# Fitting an antibody to a Pacificimonas sensor protein

The antibody Fv studied here covers a surface of the Pacificimonas sensor histidine kinase/response regulator made up of two helices bearing acidic side chains, a hydrophobic strand, adjoining loops and a proline-rich tail. All structures and binding outcomes below come from computation, not measurement.

Target sequence: MRVLFIEDDDLNRRIVEDMLRVGGADMVGASDAGEGLRIFGEDRFDVVLVDLRMPAVDGFETMKRIRQWDDERRNVPLIVVTADTGERIDDECRAAGADAILLKPVAMRELFEVIADLVVSNPRPPAPPAA

Starting antibody: VH: EVQLVESGGGLVQPGGSLRLSCAASGFTLSDFNMHWVRQAPGKGLEWVAYIFAGTGRTYYADSVKGRFTISADTSKNTAYLQMNSLRAEDTAVYYCARGPAGPRPRGQNLGYWGQGTLVTVSS VL: DIQMTQSPSSLSASVGDRVTITCRASQSIVRWLAWYQQKPGKAPKLLIYSASRLRSGVPSRFSGSRSGTDFTLTISSLQPEDFATYYCQQNHQFPLTFGQGTKVEIK

Predicted structure:
């Protein structure tokens, strides 16, 4: 299981990395959207975690760019990690392409339940029609 | 302000057809999933179908598959339910409802509903 | 298909009572469960989503919880306006399915 986490806060990246390591997943961290999108283009990931609040390019725009990728990577499971709450935020995240939203502070069991569901049990169907 | 207004219900004979409309305002239809949910008189809620107008993706309950077609016209910000080969058990109030974007069922929380339109299938 | 079994099918309670409604999924739905309130002649209203997250504008006396495949809606102090039928709904997989409903009547 390979995970990309795009998060500008070093402590938050380390906390999530430690959780993923305990569960046997391998994480690559990116400190901003630009680095995250470059890494995403150079490698393959089973899931991408994205923080909403980042300087310059935020998590919404990051997800929109991922969903417009020119190959099958555009269908990667996207999980938002955020402190923001409410139905409006949920709607905006999903409109940008998110598959799930996790609230900070992230609970390890919830993180693995959601990843397992999105990656293993119910993978994202491809976008119709002709890509 | 988000609003959904259903229309097109009425009395129809078994085997007949009706087309329901769900006129949406306060949001862009192509950014959300639109669902139809029905409720037979005195009964519970039954999910019928959804469409994501942005891609045209649809899914139907087994009870209506092959007889009902959900569609959307983004230029009119309106979703439709074409109901063919109607049966007595299709008698219900039909609601349209809005859910978040995305192709997956996960988190399809129906936050906004119309007032419903009554379809009566009786000879 | 995932079946959602609600209990009780109806209950009577007094203003101020704590009311608990249970919904059981026939298989794991993780947290993908919503609760709706419906008053006679009206459309359903979303109260709780993701098992326990309260929708904006819904009174804090409403709460939701999960234990495995068992989900609970609690009204901590029943008010006269809470007379309604309550539905759970799984949104883990298609077809989306509702419980059969729980009618709450005020004594």
């Amino acid at each position: 299981m390979r995970v990309l986490f795009i998060e500008d806060d070093d402590l938050n990246r380390r906390i999530v990395e430690d959780m993923l390591r305990v569960g046997g997943a391998d994480m690559v961290g990116a400190s901003d959207a630009g680095e995250g999108l470059r890494i995403f283009g150079e490698d393959r990931f089973d899931v991408v975690l994205v923080d909403l609040r980042m300087p310059a390019v935020d998590g919404f725009e990051t997800m929109k760019r991922i969903r417009q990728w020119d190959d099958e990577r555009r269908n990667v499971p996207l999980i938002v990690v955020t402190a923001d709450t409410g139905e409006r935020i949920d709607d905006e995240c999903r409109a940008a392409g998110a598959d799930a939203i996790l609230l900070k502070p992230v609970a390890m069991r919830e993180l693995f339940e959601v990843i397992a569901d999105l990656v293993v049990s119910n993978p994202r169907p491809p976008a119709p029609p002709a890509a | 302000e988000v609003q959904l207004v259903e229309s097109g219900g009425g009395l129809v004979q078994p085997g007949g057809s009706l087309r329901l409309s769900c006129a949406a305002s306060g949001f862009t239809l192509s950014d959300f999933n639109m669902h139809w949910v029905r409720q037979a008189p005195g009964k519970g809620l039954e999910w019928v179908a959804y469409i994501f107008a942005g891609t045209g993706r649809t899914y139907y309950a087994d009870s209506v598959k092959g007889r009902f077609t959900i569609s959307a016209d983004t230029s009119k910000n309106t979703a439709y339910l074409q109901m063919n080969s109607l049966r007595a058990e299709d008698t219900a109030v039909y609601y349209c409802a809005r859910g978040p974007a995305g192709p997956r069922p996960r988190g399809q929380n129906l936050g906004y509903w119309g007032q419903g339109t009554l379809v009566t299938v009786s000879s | 298909d995932i079946q959602m079994t609600q209990s009780p099918s109806s209950l009577s309670a007094s203003v101020g009572d704590r009311v608990t409604i249970t919904c059981r999924a026939s298989q794991s739905i993780v947290r993908w469960l919503a609760w709706y309130q419906q008053k006679p002649g009206k459309a359903p209203k979303l109260l709780i989503y993701s098992a326990s997250r309260l929708r904006s504008g819904v009174p804090s006396r409403f709460s939701g919880s999960r234990s495995g495949t068992d989900f609970t809606l609690t009204i901590s102090s029943l008010q006269p306006e809470d007379f309604a039928t309550y539905y759970c709904q799984q949104n883990h997989q298609f077809p989306l399915t509702f419980g059969q409903g729980t009618k709450v009547e005020i004594k």

Numbering is sequential along each chain. Antibody residues are marked heavy or light, and their contact partners belong to the target. Each step modifies the incumbent, the best design so far.

## Step 1: Heavy P100W

Heavy Pro100, in CDR-H3, rests against target Arg94. Tryptophan here is predicted to be deleterious, and no reliable binding pose emerges. The loop may need proline's rigidity or compactness.

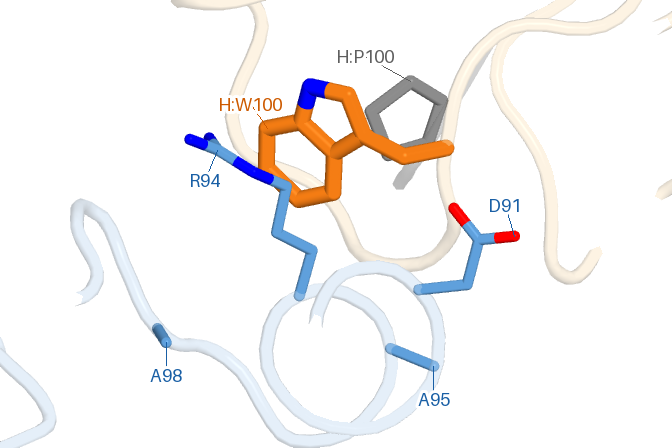
Heavy P100W is overlaid on the incumbent's pose near target Arg94, with the old side chain gray, the new one orange and target residues blue. Only one of the repeated predictions is pictured each time, with dashes for its possible hydrogen bonds; the text counts only contacts that most of the models share.

## Step 2: Heavy R98L, A101Q and P103W

In CDR-H3, heavy Arg98 forms a salt bridge with Asp91, heavy Ala101 touches Ala95, and heavy Pro103 lies against Arg124 and Pro125. Replacing all three is predicted to be deleterious. The complex becomes uncertain, perhaps through lost charge pairing or added bulk.

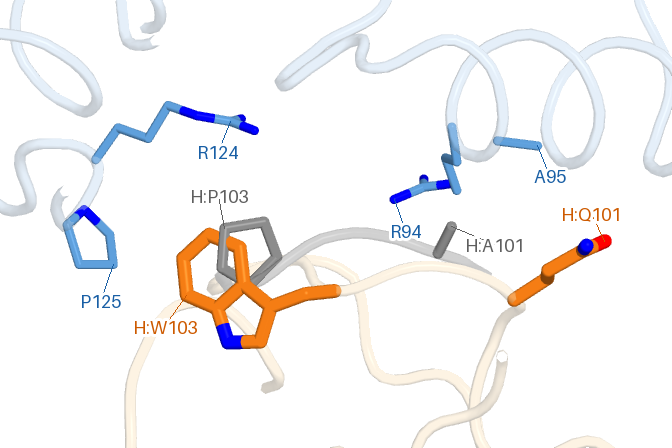
Heavy P103W and A101Q appear with target Arg94, Ala95, Arg124 and Pro125.

## Step 3: Heavy G107T

Heavy Gly107, also in CDR-H3, only grazes Arg94. The substitution is predicted to be deleterious, leaving the antibody's placement unresolved. Glycine may allow a backbone turn that branched threonine resists.

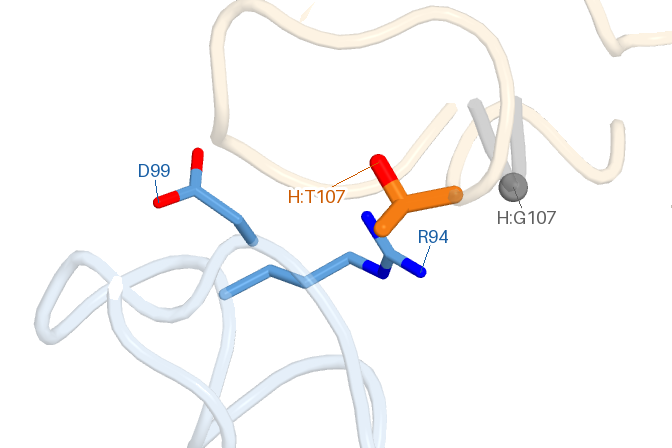
Heavy G107T is overlaid on the incumbent's pose beside target Arg94 and Asp99.

## Step 4: Heavy P100R with light R31N and W32R

Heavy Pro100 contacts Arg94. In CDR-L1, light Arg31 pairs with Glu110 and hydrogen-bonds to the Ile101 backbone, while light Trp32 brushes Asp117. Together, the substitutions are predicted to be deleterious, with no dependable pose. Losing the proline may matter again, although the light-chain changes could equally be responsible.

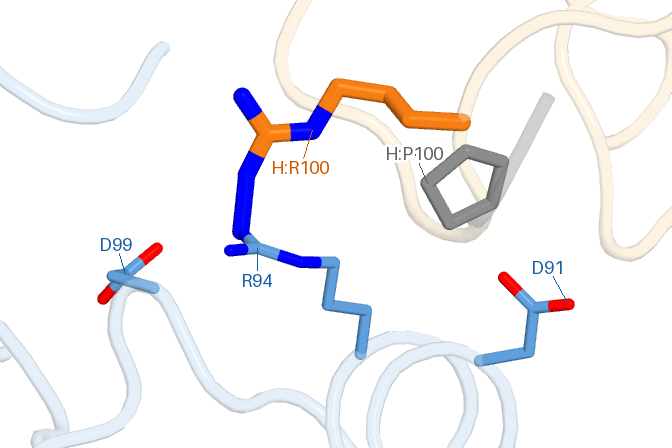
Heavy P100R is shown with target Asp91, Arg94 and Asp99.

## Step 5: Heavy A101D with light Y49I

Heavy Ala101 sits against Ala95, and light Tyr49, a framework residue, skims Gly86, Glu87 and Asp90. This pair is predicted to be deleterious. No clear complex results; one possibility is that the acidic helix repels the new aspartate.

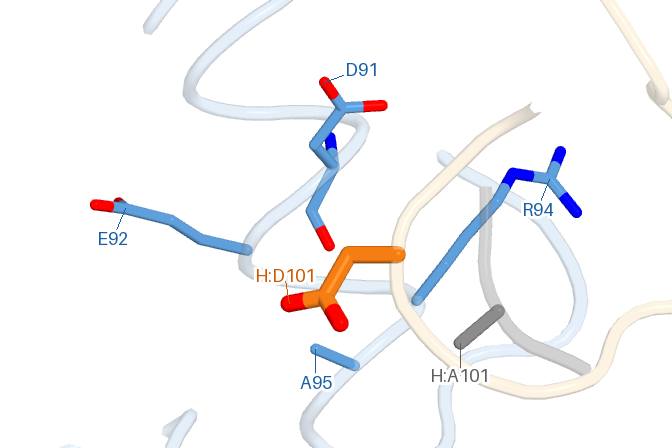
Heavy A101D is overlaid on the incumbent's pose near target Asp91, Glu92 and Ala95.

## Step 6: Heavy P103L with light V30P

Heavy Pro103 meets the tail at Arg124 and Pro125, while light Val30 in CDR-L1 meets Glu113 and Asp117. The predicted effect is deleterious, and the new contacts cannot be assigned. Removing one proline and adding another could reshape either loop.

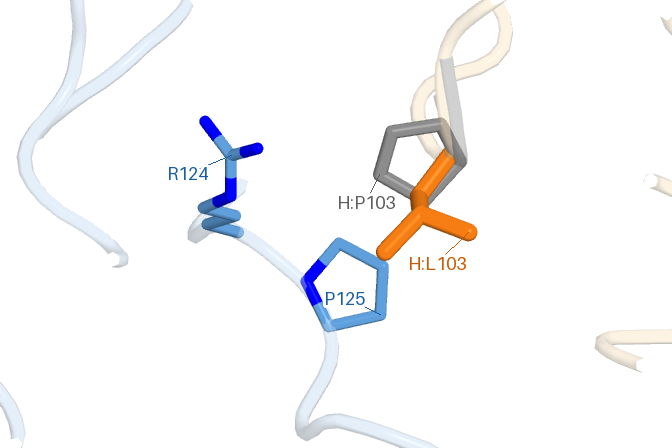
Heavy P103L appears beside target Arg124 and Pro125.

## Step 7: Heavy G111N

Heavy Gly111 in CDR-H3 makes marginal contact with Glu87. Asparagine is predicted to be neutral, so it is not kept. It hydrogen-bonds to Glu87 and Asp91, but these bonds may only repay the cost of stripping water from polar groups.

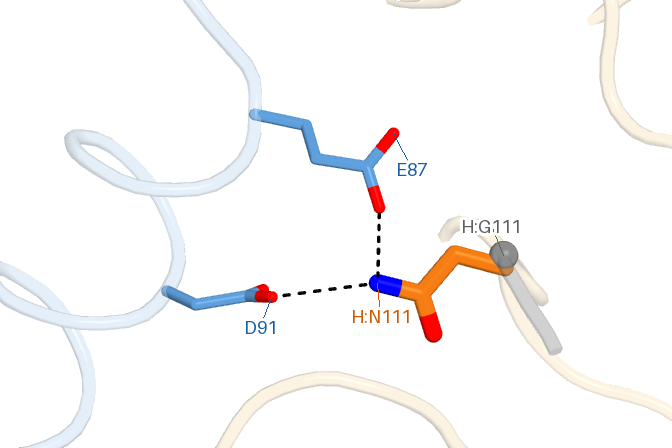
Heavy G111N is shown with target Glu87 and Asp91.

## Step 8: Heavy F32D with light R53G

Heavy Phe32 in CDR-H1 leans on Asp91, and light Arg53 in CDR-L2 lies across Leu103. Changing both is predicted to be deleterious, and the binding geometry is uncertain. Aspartate may repel Asp91, while glycine leaves no side chain to cover the strand.

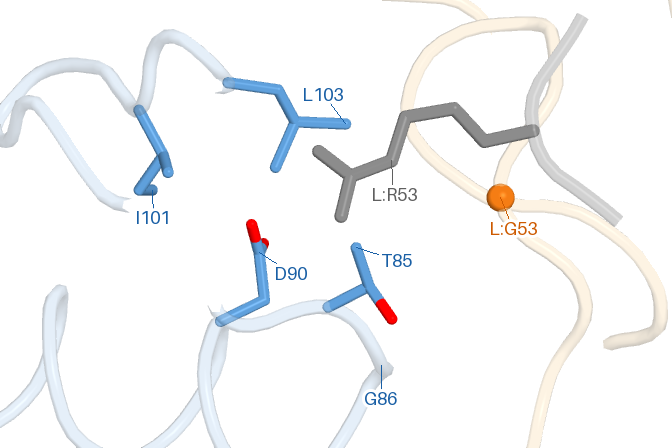
Light R53G appears with target Asp90, Ile101 and Leu103.

## Step 9: Heavy F32N and R98T with light R53G

Heavy Phe32 and heavy Arg98 both engage Asp91, and light Arg53 covers Leu103. This set is also predicted to be deleterious, without a trustworthy pose. Light R53G is shared with the previous step, which makes it suspect but does not isolate its effect.

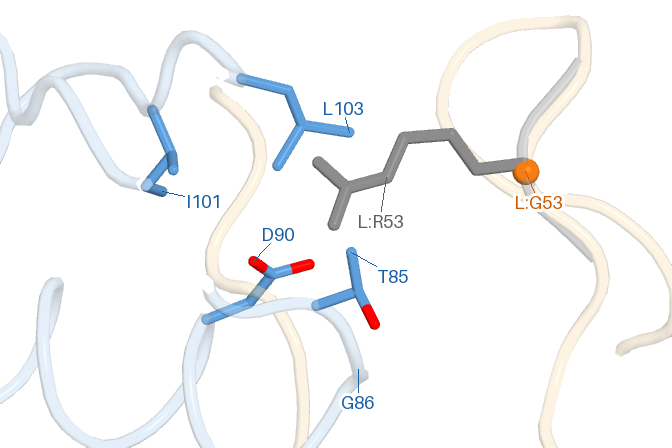
Light R53G is overlaid on the incumbent's pose near target Asp90, Ile101 and Leu103.

## Step 10: Heavy D31M

Heavy Asp31 in CDR-H1 scarcely reaches Ala95. Methionine is predicted to be deleterious, so the starting antibody remains the incumbent. The variant has no convincing pose, which so faint an original contact does not explain.

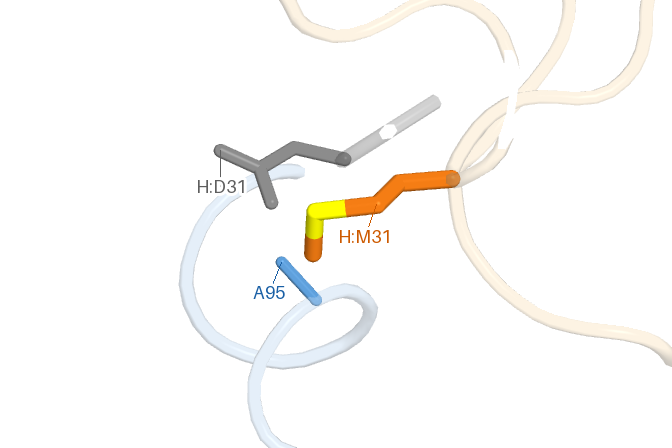
Heavy D31M is shown near target Ala95.

## Step 11: Heavy F52Y

Heavy Phe52 in CDR-H2 has no consistent contact with the target. Adding a hydroxyl is predicted to be beneficial, and this variant becomes the incumbent.

The tyrosine makes no lasting contact either. Elsewhere, light Tyr49 settles against Asp90 and light Arg55 against Glu87, while heavy Phe32, light Val30 and light Arg31 lose some packing. The benefit is presumably indirect.

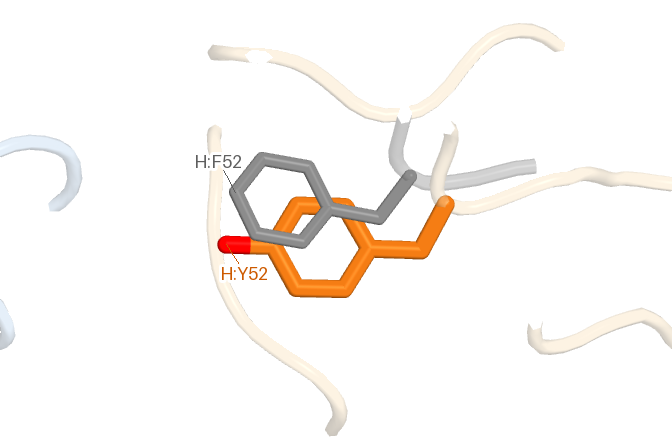
Heavy F52Y is shown with no target residue close enough to draw.

## Step 12: Light R53K

In the new incumbent, light Arg53 forms a salt bridge with Asp90, hydrogen-bonds to the Ile101 backbone and covers Leu103. Lysine is predicted to be deleterious. It just reaches Asp90, and light Tyr49 loses its packing there. Positive charge alone seems insufficient: arginine's broad guanidinium group probably links helix and strand in a way that lysine cannot.

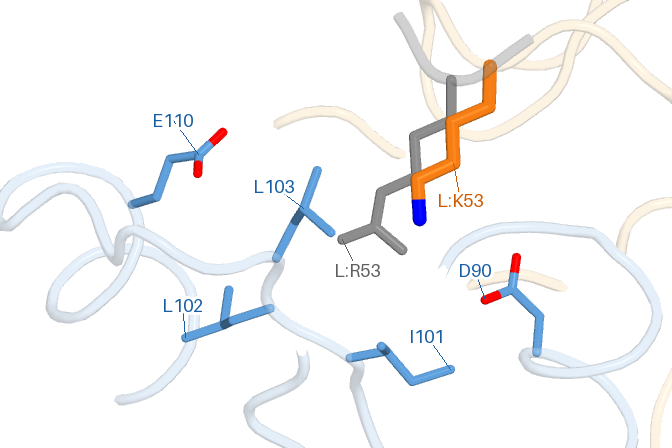
Light R53K appears with target Asp90, Ile101 and Leu103.

## Step 13: Heavy T55E and N109Y

Heavy Thr55 in CDR-H2 touches Pro128, whereas heavy Asn109 in CDR-H3 has no stable partner. The pair is predicted to be strongly beneficial, and both substitutions are carried forward.

Heavy Tyr109 lies against Glu87 and Asp90 and hydrogen-bonds to Asp90; heavy Glu55 holds no persistent contact. The pose shifts, bringing the heavy Ala101 backbone into a hydrogen bond with Asp91 while CDR-H3 gives up some packing against the tail. Tyrosine, with a ring to cover the helix and a hydroxyl for its carboxylate, is a plausible contributor, but neither substitution is tested alone.

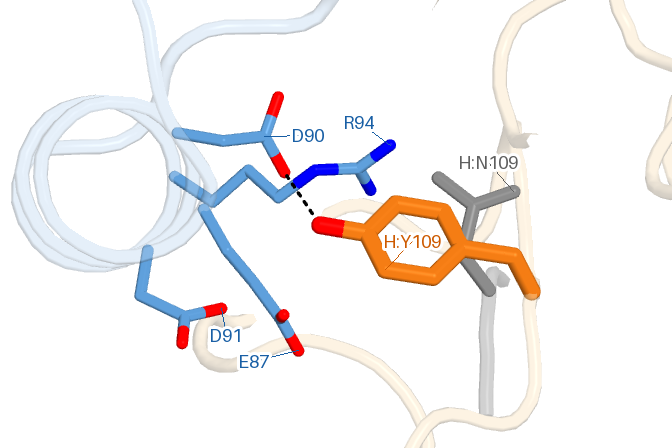
Heavy N109Y is shown with target Glu87, Asp90, Asp91 and Arg94.

## Step 14: Heavy R104M and R106H with light R31Y

In CDR-H3, heavy Arg104 pairs with Asp99 and bonds to the Asn75 backbone, close to the like-charged target Arg67. Heavy Arg106 pairs with Asp117 and bonds to Ser121 and Arg94. Light Arg31 engages Glu110 and Ile101. Replacing these arginines is predicted to be beneficial, giving a new incumbent.

Heavy Met104 rests on Asp99. Heavy His106 keeps the backbone bond to Arg94 and hydrogen-bonds to Asn122, against which light His92 now packs. Light Tyr31 preserves the Ile101 backbone bond and covers Glu110 and Val114. Relief of repulsion and closer packing may together outweigh the lost salt bridges.

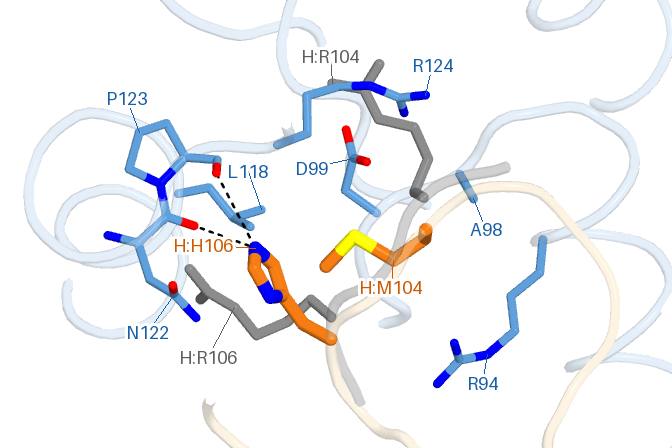
Heavy R104M and R106H appear with target Arg94, Asp99 and Asn122.

## Step 15: Heavy H106Y with light Y31N and Q93H

Heavy His106 bonds to Arg94 and Asn122, light Tyr31 spans Ile101, Glu110 and Val114, and light Gln93 in CDR-L3 grazes Asn122. The combination is predicted to be deleterious, and the incumbent stands.

Heavy Tyr106 gains packing against Pro125 but loses the bond to the Asn122 backbone. Light Asn31 makes only a hydrogen bond to Glu110, light His93 stays peripheral, and light His92 loses its packing against Asn122. Asparagine, also present in step 4, may be too short to reach the strand, though its role is not isolated.

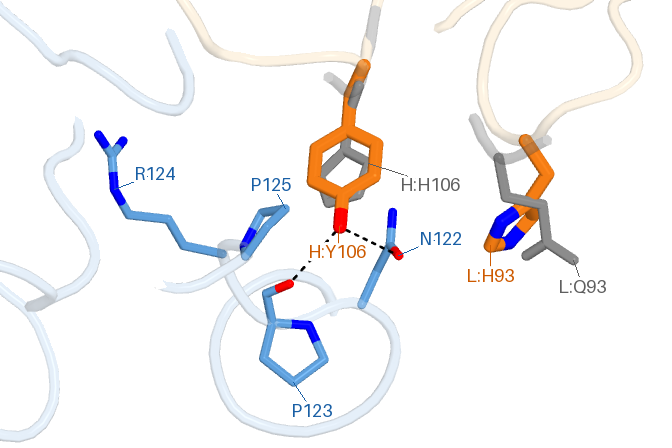
Heavy H106Y and light Q93H are shown beside target Asn122 through Pro125.

## What the target wants from a binder

The best design is the one from step 14, predicted to bind far better than the start. It carries heavy F52Y, T55E, R104M, R106H and N109Y, plus light R31Y.

Final antibody: VH: EVQLVESGGGLVQPGGSLRLSCAASGFTLSDFNMHWVRQAPGKGLEWVAYIYAGEGRTYYADSVKGRFTISADTSKNTAYLQMNSLRAEDTAVYYCARGPAGPMPHGQYLGYWGQGTLVTVSS VL: DIQMTQSPSSLSASVGDRVTITCRASQSIVYWLAWYQQKPGKAPKLLIYSASRLRSGVPSRFSGSRSGTDFTLTISSLQPEDFATYYCQQNHQFPLTFGQGTKVEIK

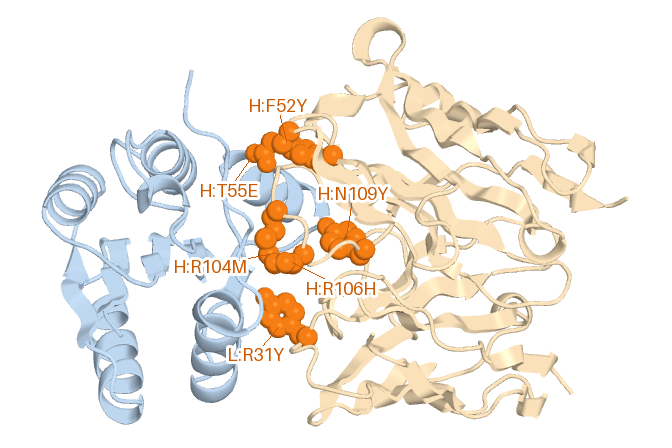
The final complex shows the target in pale blue and the antibody in pale orange, with substituted side chains as orange spheres.

Although the helices are acidic, the predictions favor a mixture of packing, hydrogen bonding and selected positive charges. Tyrosines at heavy 109 and light 31 cover the helices while donating hydrogen bonds. Uncharged methionine at heavy 104 meets Asp99, and histidines at heavy 106 and light 92 hold Asn122. Heavy Glu55 touches Pro128 in the final model. Of the retained substitutions, only heavy F52Y is supported on its own.

The predictions also favor keeping arginine at light 53, against the strand, while light Arg55 and Arg66 supply salt bridges to Glu87 and Glu113. Near Arg94, they favor compact heavy Pro100 and Gly107. They disfavor larger residues at those two positions, lysine at light 53 and methionine at heavy 31. More tentatively, they argue against new acidic side chains facing Asp91 and a short side chain at light 31.